Designing a minibinder against the glycolipid transfer protein of Opisthorchis viverrini

The starting design was a 78-residue minibinder of three helices, set against a largely helical surface of the glycolipid transfer protein from Opisthorchis viverrini. Every structure and binding outcome described here was predicted by computation, and none was measured.

Target sequence: MEDALKVSNAVRDLNATHLRDMLQQEQTLHLSKKDSSGSVGLLWLKRTYEFLIRTLWHLSQSTSADSMYDIIIKAYDETLTKHHNRLMRHTFKLILHSLPKRSAFIKKLAYDHDGCERQVLSGAANCVKMLQPIVAKLNELLLEFQLEDIS

Starting binder sequence: VTELLERFSAVIAADGEGSLAERIDRWMEVAEELLDEIDAMDDTEETREVRHFLALMYDLLAFGRLVADDDEARRRRR

Predicted structure:
């Protein structure tokens, strides 16, 4: 347990250093806004992980009375909605209405084991605690290079 | 580029036939076709935004497909 945490922390620190170098190099070469750039890729990856973290958090706090639609849409509204136009938001909601039920998602997250809801929800909360500092540092880095909106 | 999103939305809204897995398969195929079309377009802020949106939609559908597939396998065994 402690060794896995040490390795995770070391990788996180190294990744931030290399990412800073990449962002700096692209900014110096005026490449930061190109579609194929690592900077644009990193921005959208970070935004996607922000959505994932909020989804996992709301899932972890949910009960059987909550639909998967409500869980995901709340996370979407907190994270990605501000980066999507009205047609994208509409399309997202159409897809969300068609996805499987909450119970099927929980079972899949439990690797098809039954009766694991509490463990899945606890695991989701733990996953958020692990990922949130990493994503927060990434967001700070993107803000430093003026790549992320304040919205 | 807006027309690509309109085509995707229309396909999803009109699709009511078959199992959930079959519908998701069709939507993923359309998303792949649209991603191929957007990759052939000029690199602009608009095309980048649409490409990332379509990629996100594809990933959501792919995960939903995995969930739907397991659910169907269980029902068939009953």
């Amino acid at each position: 347990m402690e060794d896995a945490l040490k390795v995770s922390n070391a990788v996180r620190d190294l990744n931030a250093t290399h990412l800073r170098d990449m962002l700096q190099q692209e900014q110096t070469l005026h490449l930061s806004k190109k579609d194929s750039s690592g900077s644009v890729g990193l921005l959208w990856l970070k935004r996607t992980y922000e959505f994932l973290i909020r989804t996992l958090w709301h899932l972890s706090q949910s009960t059987s009375a909550d639909s998967m639609y409500d869980i995901i849409i709340k996370a979407y509204d907190e994270t990605l909605t501000k980066h999507h136009n009205r047609l994208m938001r509409h399309t997202f909601k159409l897809i969300l209405h068609s996805l499987p039920k909450r119970s099927a998602f929980i079972k899949k997250l439990a690797y098809d084991h039954d009766g694991c809801e509490r463990q899945v929800l606890s695991g989701a909360a733990n996953c958020v605690k692990m990922l949130q500092p990493i994503v927060a540092k990434l967001n700070e880095l993107l803000l430093e290079f003026q790549l992320e909106d304040i919205s | 580029v807006t027309e690509l999103l309109e085509r995707f939305s229309a396909v999803i809204a009109a699709d009511g036939e078959g199992s959930l897995a079959e519908r998701i398969d069709r939507w993923m195929e359309v998303a792949e076709e649209l991603l191929d079309e957007i990759d052939a377009m000029d690199d602009t802020e608009e095309t980048r935004e649409v490409r990332h949106f379509l990629a996100l939609m594809y990933d959501l559908l792919a995960f939903g497909r995995l969930v739907a597939d397991d659910d169907e396998a269980r029902r068939r065994r009953r």

From the binder's first helix, L5, F8 and I12 lay along target L87, M88, T91, L94 and I95. Binder L20 and W27, on the second helix, met target S98. The long third helix placed F53, M57, L60 and L61 over a mostly nonpolar patch around target M88, F92 and I95, then F63 and V67 beside target F105. The ends of the interface were polar, with binder D43, R48 and R51 around target D35, and binder D70 paired with target K108.

Each design was made from the best one so far, called the parent sequence, and compared with it. Replacements always refer to binder residues.

The first design, L61→A, was predicted to be very damaging. The leucine, on the third helix, had rested against target I95, whereas alanine kept no lasting contact. Binder S9 gained a contact with target T91, but this apparently could not make up for the missing nonpolar bulk.

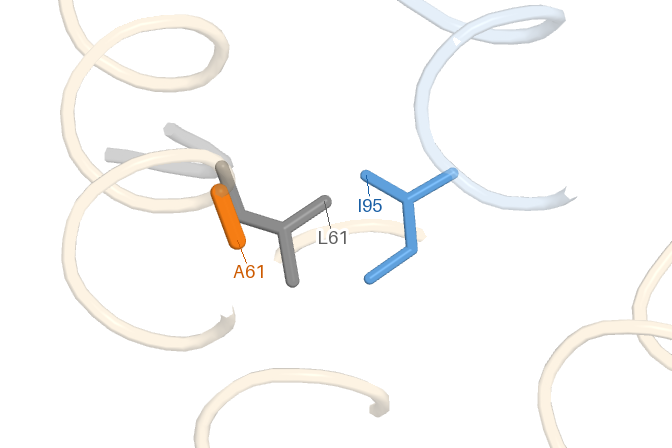
L61→A beside target I95, with the old side chain in gray, the new one in orange and the target residue in blue. In every panel, a dashed line is a polar contact in that particular model; the text follows the consensus of the predictions, so the two can differ.

With R48→K/E49→I, predicted binding was much weaker. On the third helix, R48 had hydrogen-bonded to the backbone of target K33 and leaned on target D35 and V40, while E49 had grazed target W44 and M88. Neither new side chain held on to the target, and the binder sat differently. The effects of the two replacements could not be separated.

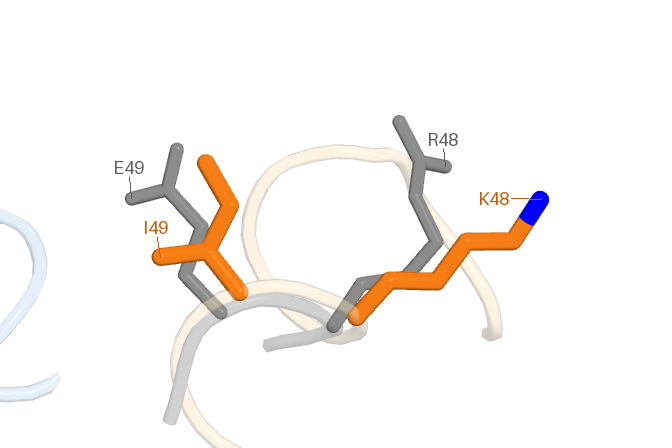
R48→K/E49→I, with the old binder superimposed on the new pose.

I12→M, on the first helix, was expected to hurt badly. Methionine met target L94 and I95 just as isoleucine had, but binder D43 no longer rested on target D35, and binder R48 lost its hydrogen bond to target K33. The longer, more flexible side chain may have altered how the binder was seated.

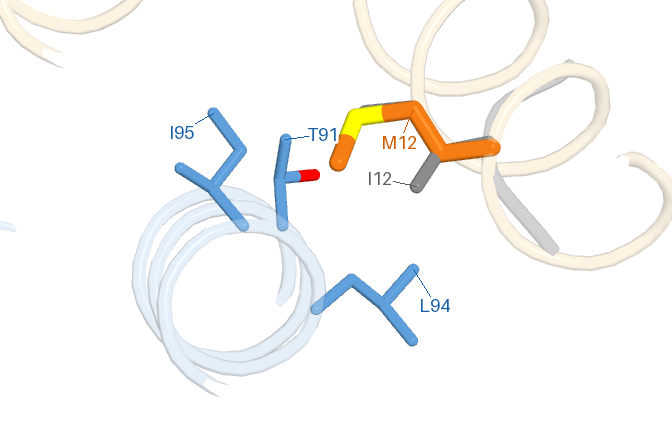
I12→M with target T91, L94 and I95.

The replacement S9→N was predicted to be highly damaging. The serine, also on the first helix, had been at the edge of contact with target L87, H90, T91 and L94. With asparagine the binder could not be placed reliably, so there were no trustworthy contacts to explain the result.

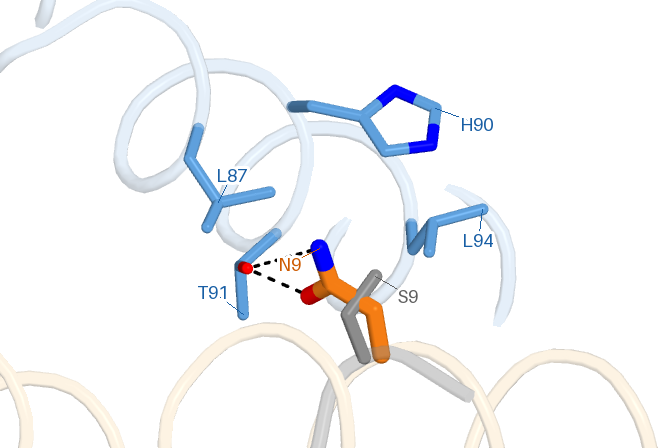
S9→N with target L87, H90, T91 and L94.

Predicted binding was about the same after L20→Y on the second helix. Tyrosine kept the leucine's contacts with target S98 and P100 and added a hydrogen bond to the S98 backbone, while binder S9 gained one to target T91. The site seemed to have room for a ring without rewarding it, and the replacement was not kept.

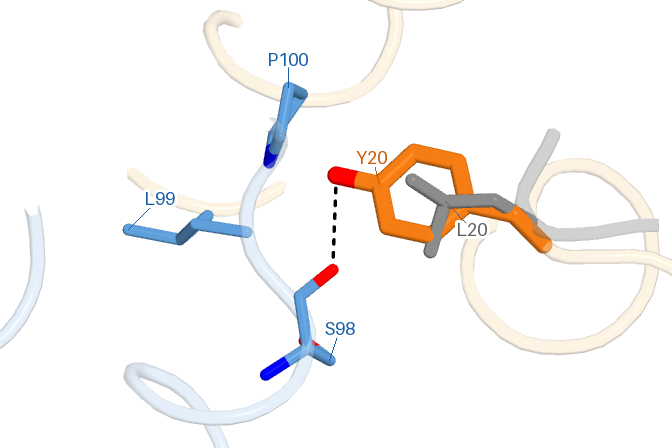
L20→Y with target S98, L99 and P100.

D43→V, in the loop before the third helix, was predicted to be tolerated, without a gain. Aspartate had hydrogen-bonded to the backbone of target D35 while bringing two negative charges together. Valine made no stable contact, and the salt bridge from binder R51 to target D35 also disappeared. Relief of repulsion may have offset these losses. The starting design remained the parent sequence.

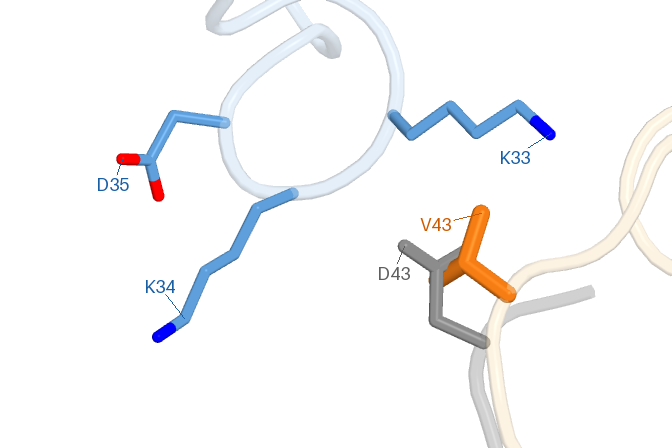
D43→V with target K33, K34 and D35.

L20→A/R48→S was predicted to be advantageous. Alanine only brushed target S98, giving up the leucine's contact with target P100. Serine hydrogen-bonded to target D35 in place of the arginine's bond to the target K33 backbone. Binder D43 now also touched target K34 and bonded to the backbone of target S36, and binder S9 bonded to target T91. A small polar side chain may have let the target loop settle closer, although neither replacement was tested alone. This design became the parent sequence.

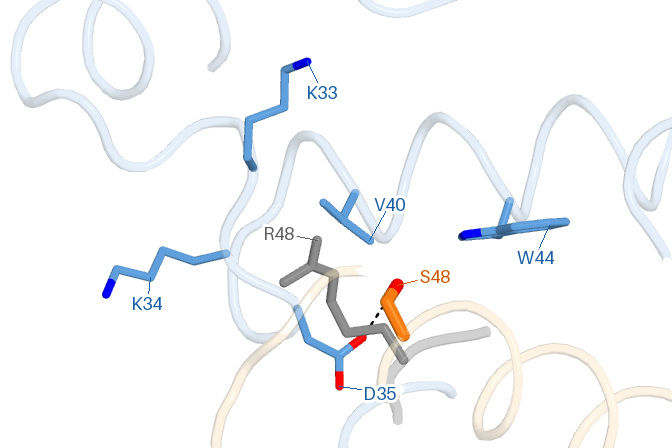
R48→S with target K33, K34, D35, V40 and W44.

For R23→Q/R74→K, predicted binding was weaker. R23, on the second helix, had skimmed target S98, and R74, near the binder's end, had lain against target K107 despite their like charges. Neither new residue stayed in contact. The hydrogen bonds to target T91 and S36 were lost, and binder R51 came near the similarly charged target K6. Either replacement could have been responsible.

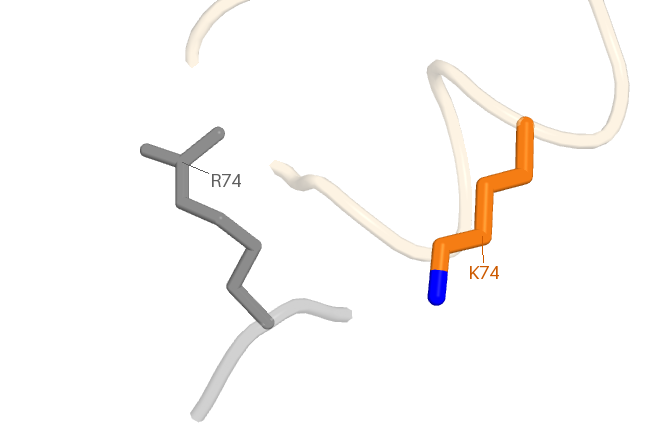
R74→K, with the old binder superimposed on the new pose.

T47→Q/V50→K, early in the third helix, was expected to hurt. Both before and after, position 47 made only glancing contact with target D35, as did position 50 with target M88. Binder D43 even gained a contact with target S36, so the contacts did not explain the decline.

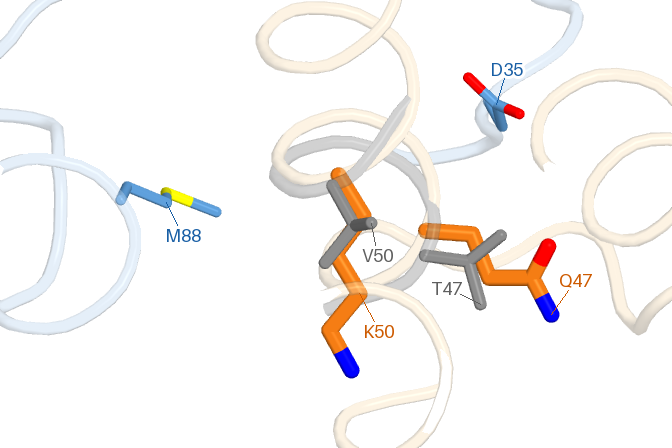
T47→Q/V50→K with target D35 and M88.

S9→K left predicted binding essentially unchanged and was not carried forward. Lysine exchanged the serine's hydrogen bond to target T91 for contacts with target L87 and H90, and binder D43 lost its bond to target S36. Since this long side chain fitted, size alone probably did not account for the earlier asparagine result.

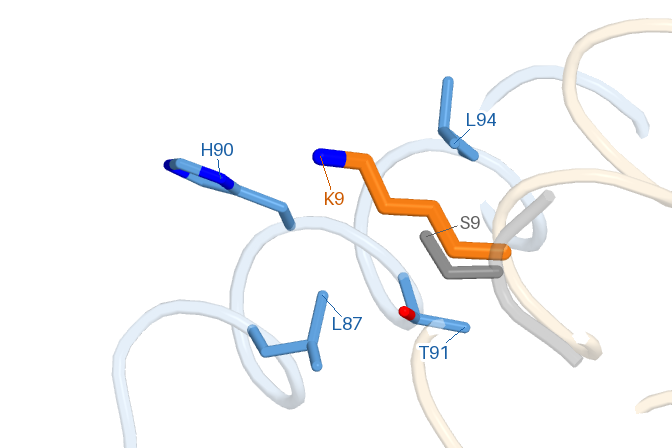
S9→K with target L87, H90, T91 and L94.

Predicted binding was far weaker with L61→V. Valine still touched target I95, and binder L60 now did too, so the contacts alone gave no clear cause. Taken with the alanine result, this suggested that the position needed leucine's reach, whether to fill the interface or to support the binder's own fold.

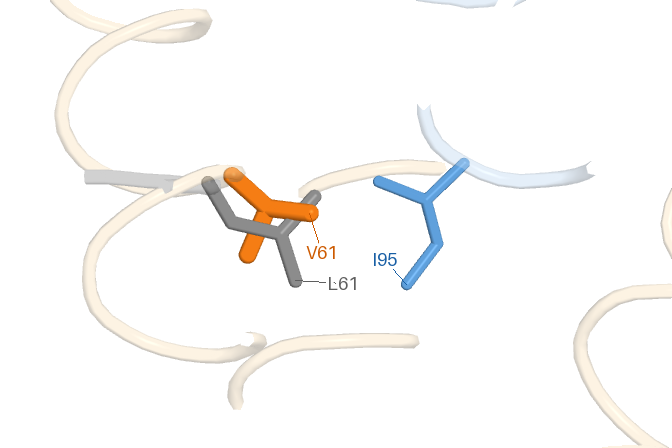
L61→V with target I95.

At the neighboring position, L60→V was predicted to be tolerated. Leucine had pressed against target F92 and L99, while valine only grazed those residues and target I95. Binder D43 also lost its bond to target S36. Close packing seemed less important here than at position 61, but with no gain the parent sequence stayed as it was.

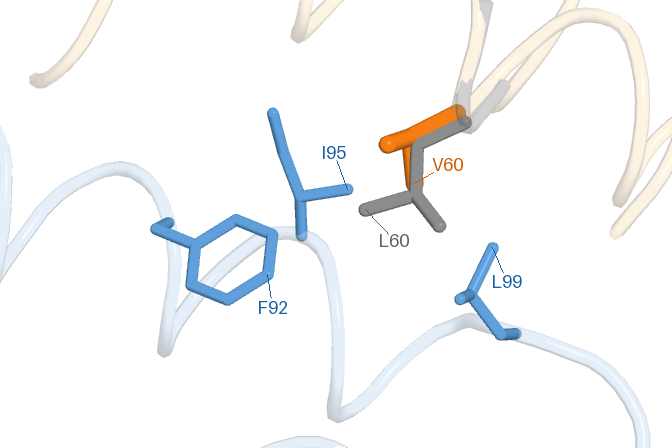
L60→V with target F92, I95 and L99.

F63→L, further along the third helix, was expected neither to help nor to hurt. Leucine preserved the contact with target F105, suggesting that an aromatic ring was not required, although binder D43 again lost its bond to target S36. The phenylalanine was retained.

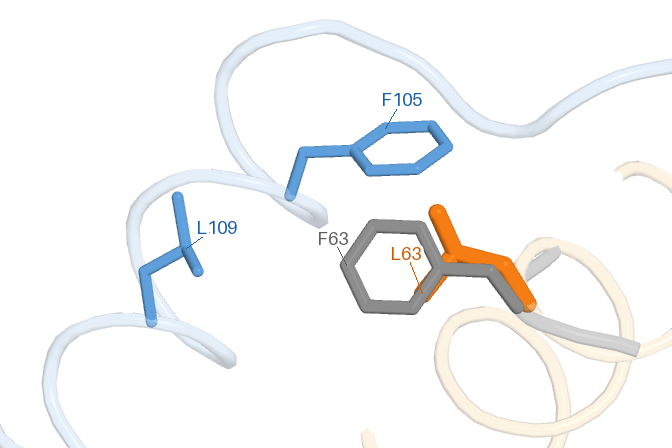
F63→L with target F105 and L109.

G64→I made little difference to predicted binding. Glycine had scarcely reached target L99, P100 and F105, whereas isoleucine settled against L99 and P100, and binder L60 gained contact with target I95. There was apparently space for a nonpolar side chain but no need to fill it, and the replacement was not kept.

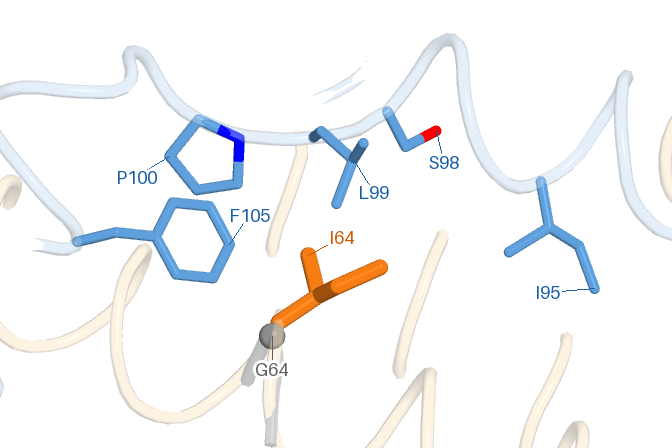
G64→I with target I95, S98, L99, P100 and F105.

On the first helix, L5→W was predicted to be severely damaging. Tryptophan touched target L87 and M88 as leucine had, so the contacts did not reveal why. Its large, rigid ring may have fitted that surface less well.

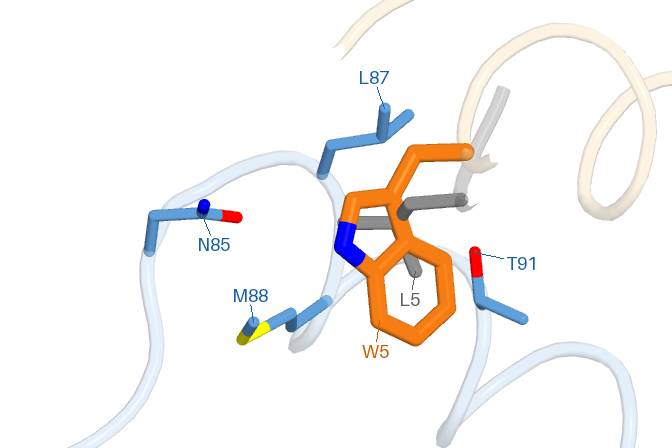
L5→W with target N85, L87, M88 and T91.

The design carrying F53→Y/F63→L was predicted to bind about as well as the parent sequence. Tyrosine stayed against target H84 and M88, lost the contact with target T91, and hydrogen-bonded to the backbone at target M88 and F92. Leucine again met target F105. Since F63→L alone had been neutral, the added hydroxyl probably mattered little. Neither replacement was carried forward.

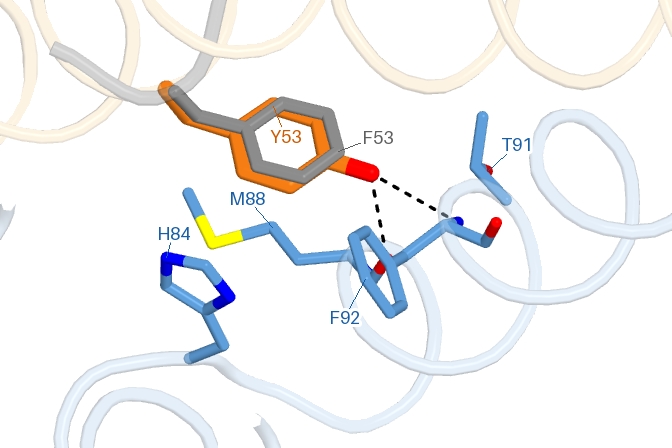
F53→Y with target H84, M88, T91 and F92.

D69→R, late in the third helix, was expected to help. Neither side chain made persistent contact with the target, and the hydrogen bonds from binder S9 and D43 to target T91 and S36 were lost, so the contacts did not explain the gain. Reversing a charge in the binder's acidic run at positions 69 to 72 may have steadied the helix. This design became the parent sequence.

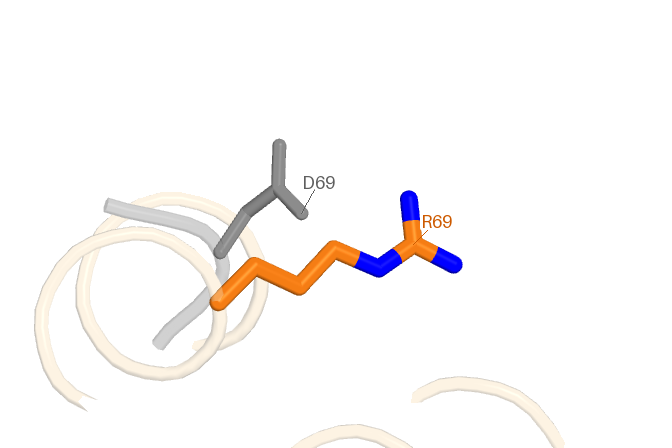
D69→R on the binder, with no target residue near enough to be drawn.

With I12→M/V50→I, predicted binding was much weaker. Methionine kept the contacts with target L94 and I95 and added target T91, while position 50 still only brushed target M88. Binder R51 approached the positive target K6, and binder H52 hydrogen-bonded to target D3. Methionine was the likelier cause, given its earlier result alone, though V50→I may have contributed.

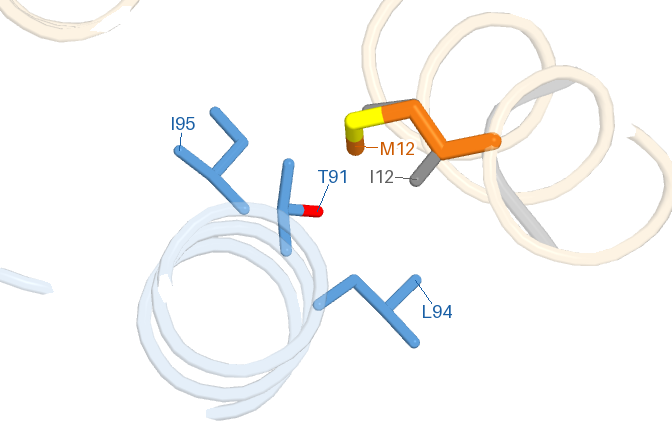
I12→M with target T91, L94 and I95.

F8→E/D70→E was predicted to be very damaging. F8 had covered target T91 and I95, which glutamate failed to engage. At position 70, the longer acid lost the salt bridge to target K108 but stayed near the negative target D112. Binder I12 left target I95, binder W27 shifted from target S98 to L94 and I95, and binder I24 met target S98. Both the loss of a nonpolar ring and the broken charge pair were plausible causes, and neither was isolated.

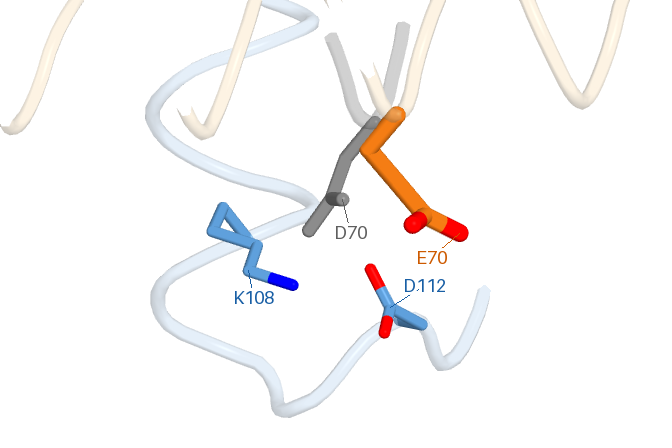
D70→E with target K108 and D112.

The best design overall carried L20→A/R48→S/D69→R. Its predicted binding was stronger than that of the starting design, and its interface was modelled with confidence.

Final binder sequence: VTELLERFSAVIAADGEGSAAERIDRWMEVAEELLDEIDAMDDTEETSEVRHFLALMYDLLAFGRLVARDDEARRRRR

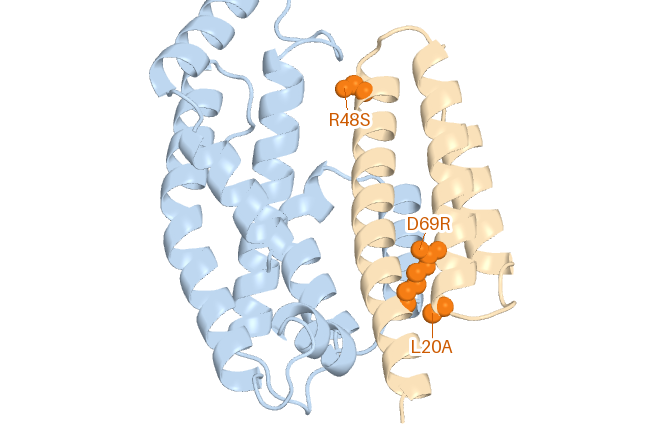
The whole final complex, with the target in pale blue, the binder in pale orange and the side chains of L20→A/R48→S/D69→R as orange spheres.

For this target, the predictions favored closely fitting nonpolar side chains over the stretch from target L87 to I95: leucine at binder positions 5 and 61, isoleucine at 12 and probably phenylalanine at 8. Binder M57 and V67 also lay in the interface but were never varied. There was more freedom at binder positions 20, 60, 63 and 64, and either phenylalanine or tyrosine appeared to serve at 53. At the polar ends, the favored design had serine at 48 beside target D35, introduced together with alanine at 20, as well as aspartate at 70 paired with target K108 and arginine at 69 outside the interface. The predictions argued against shortening binder L61, enlarging L5 to tryptophan, or placing methionine at 12 or asparagine at 9, and less certainly against a charge at 8. Extra contacts or hydrogen bonds did not by themselves mean stronger predicted binding.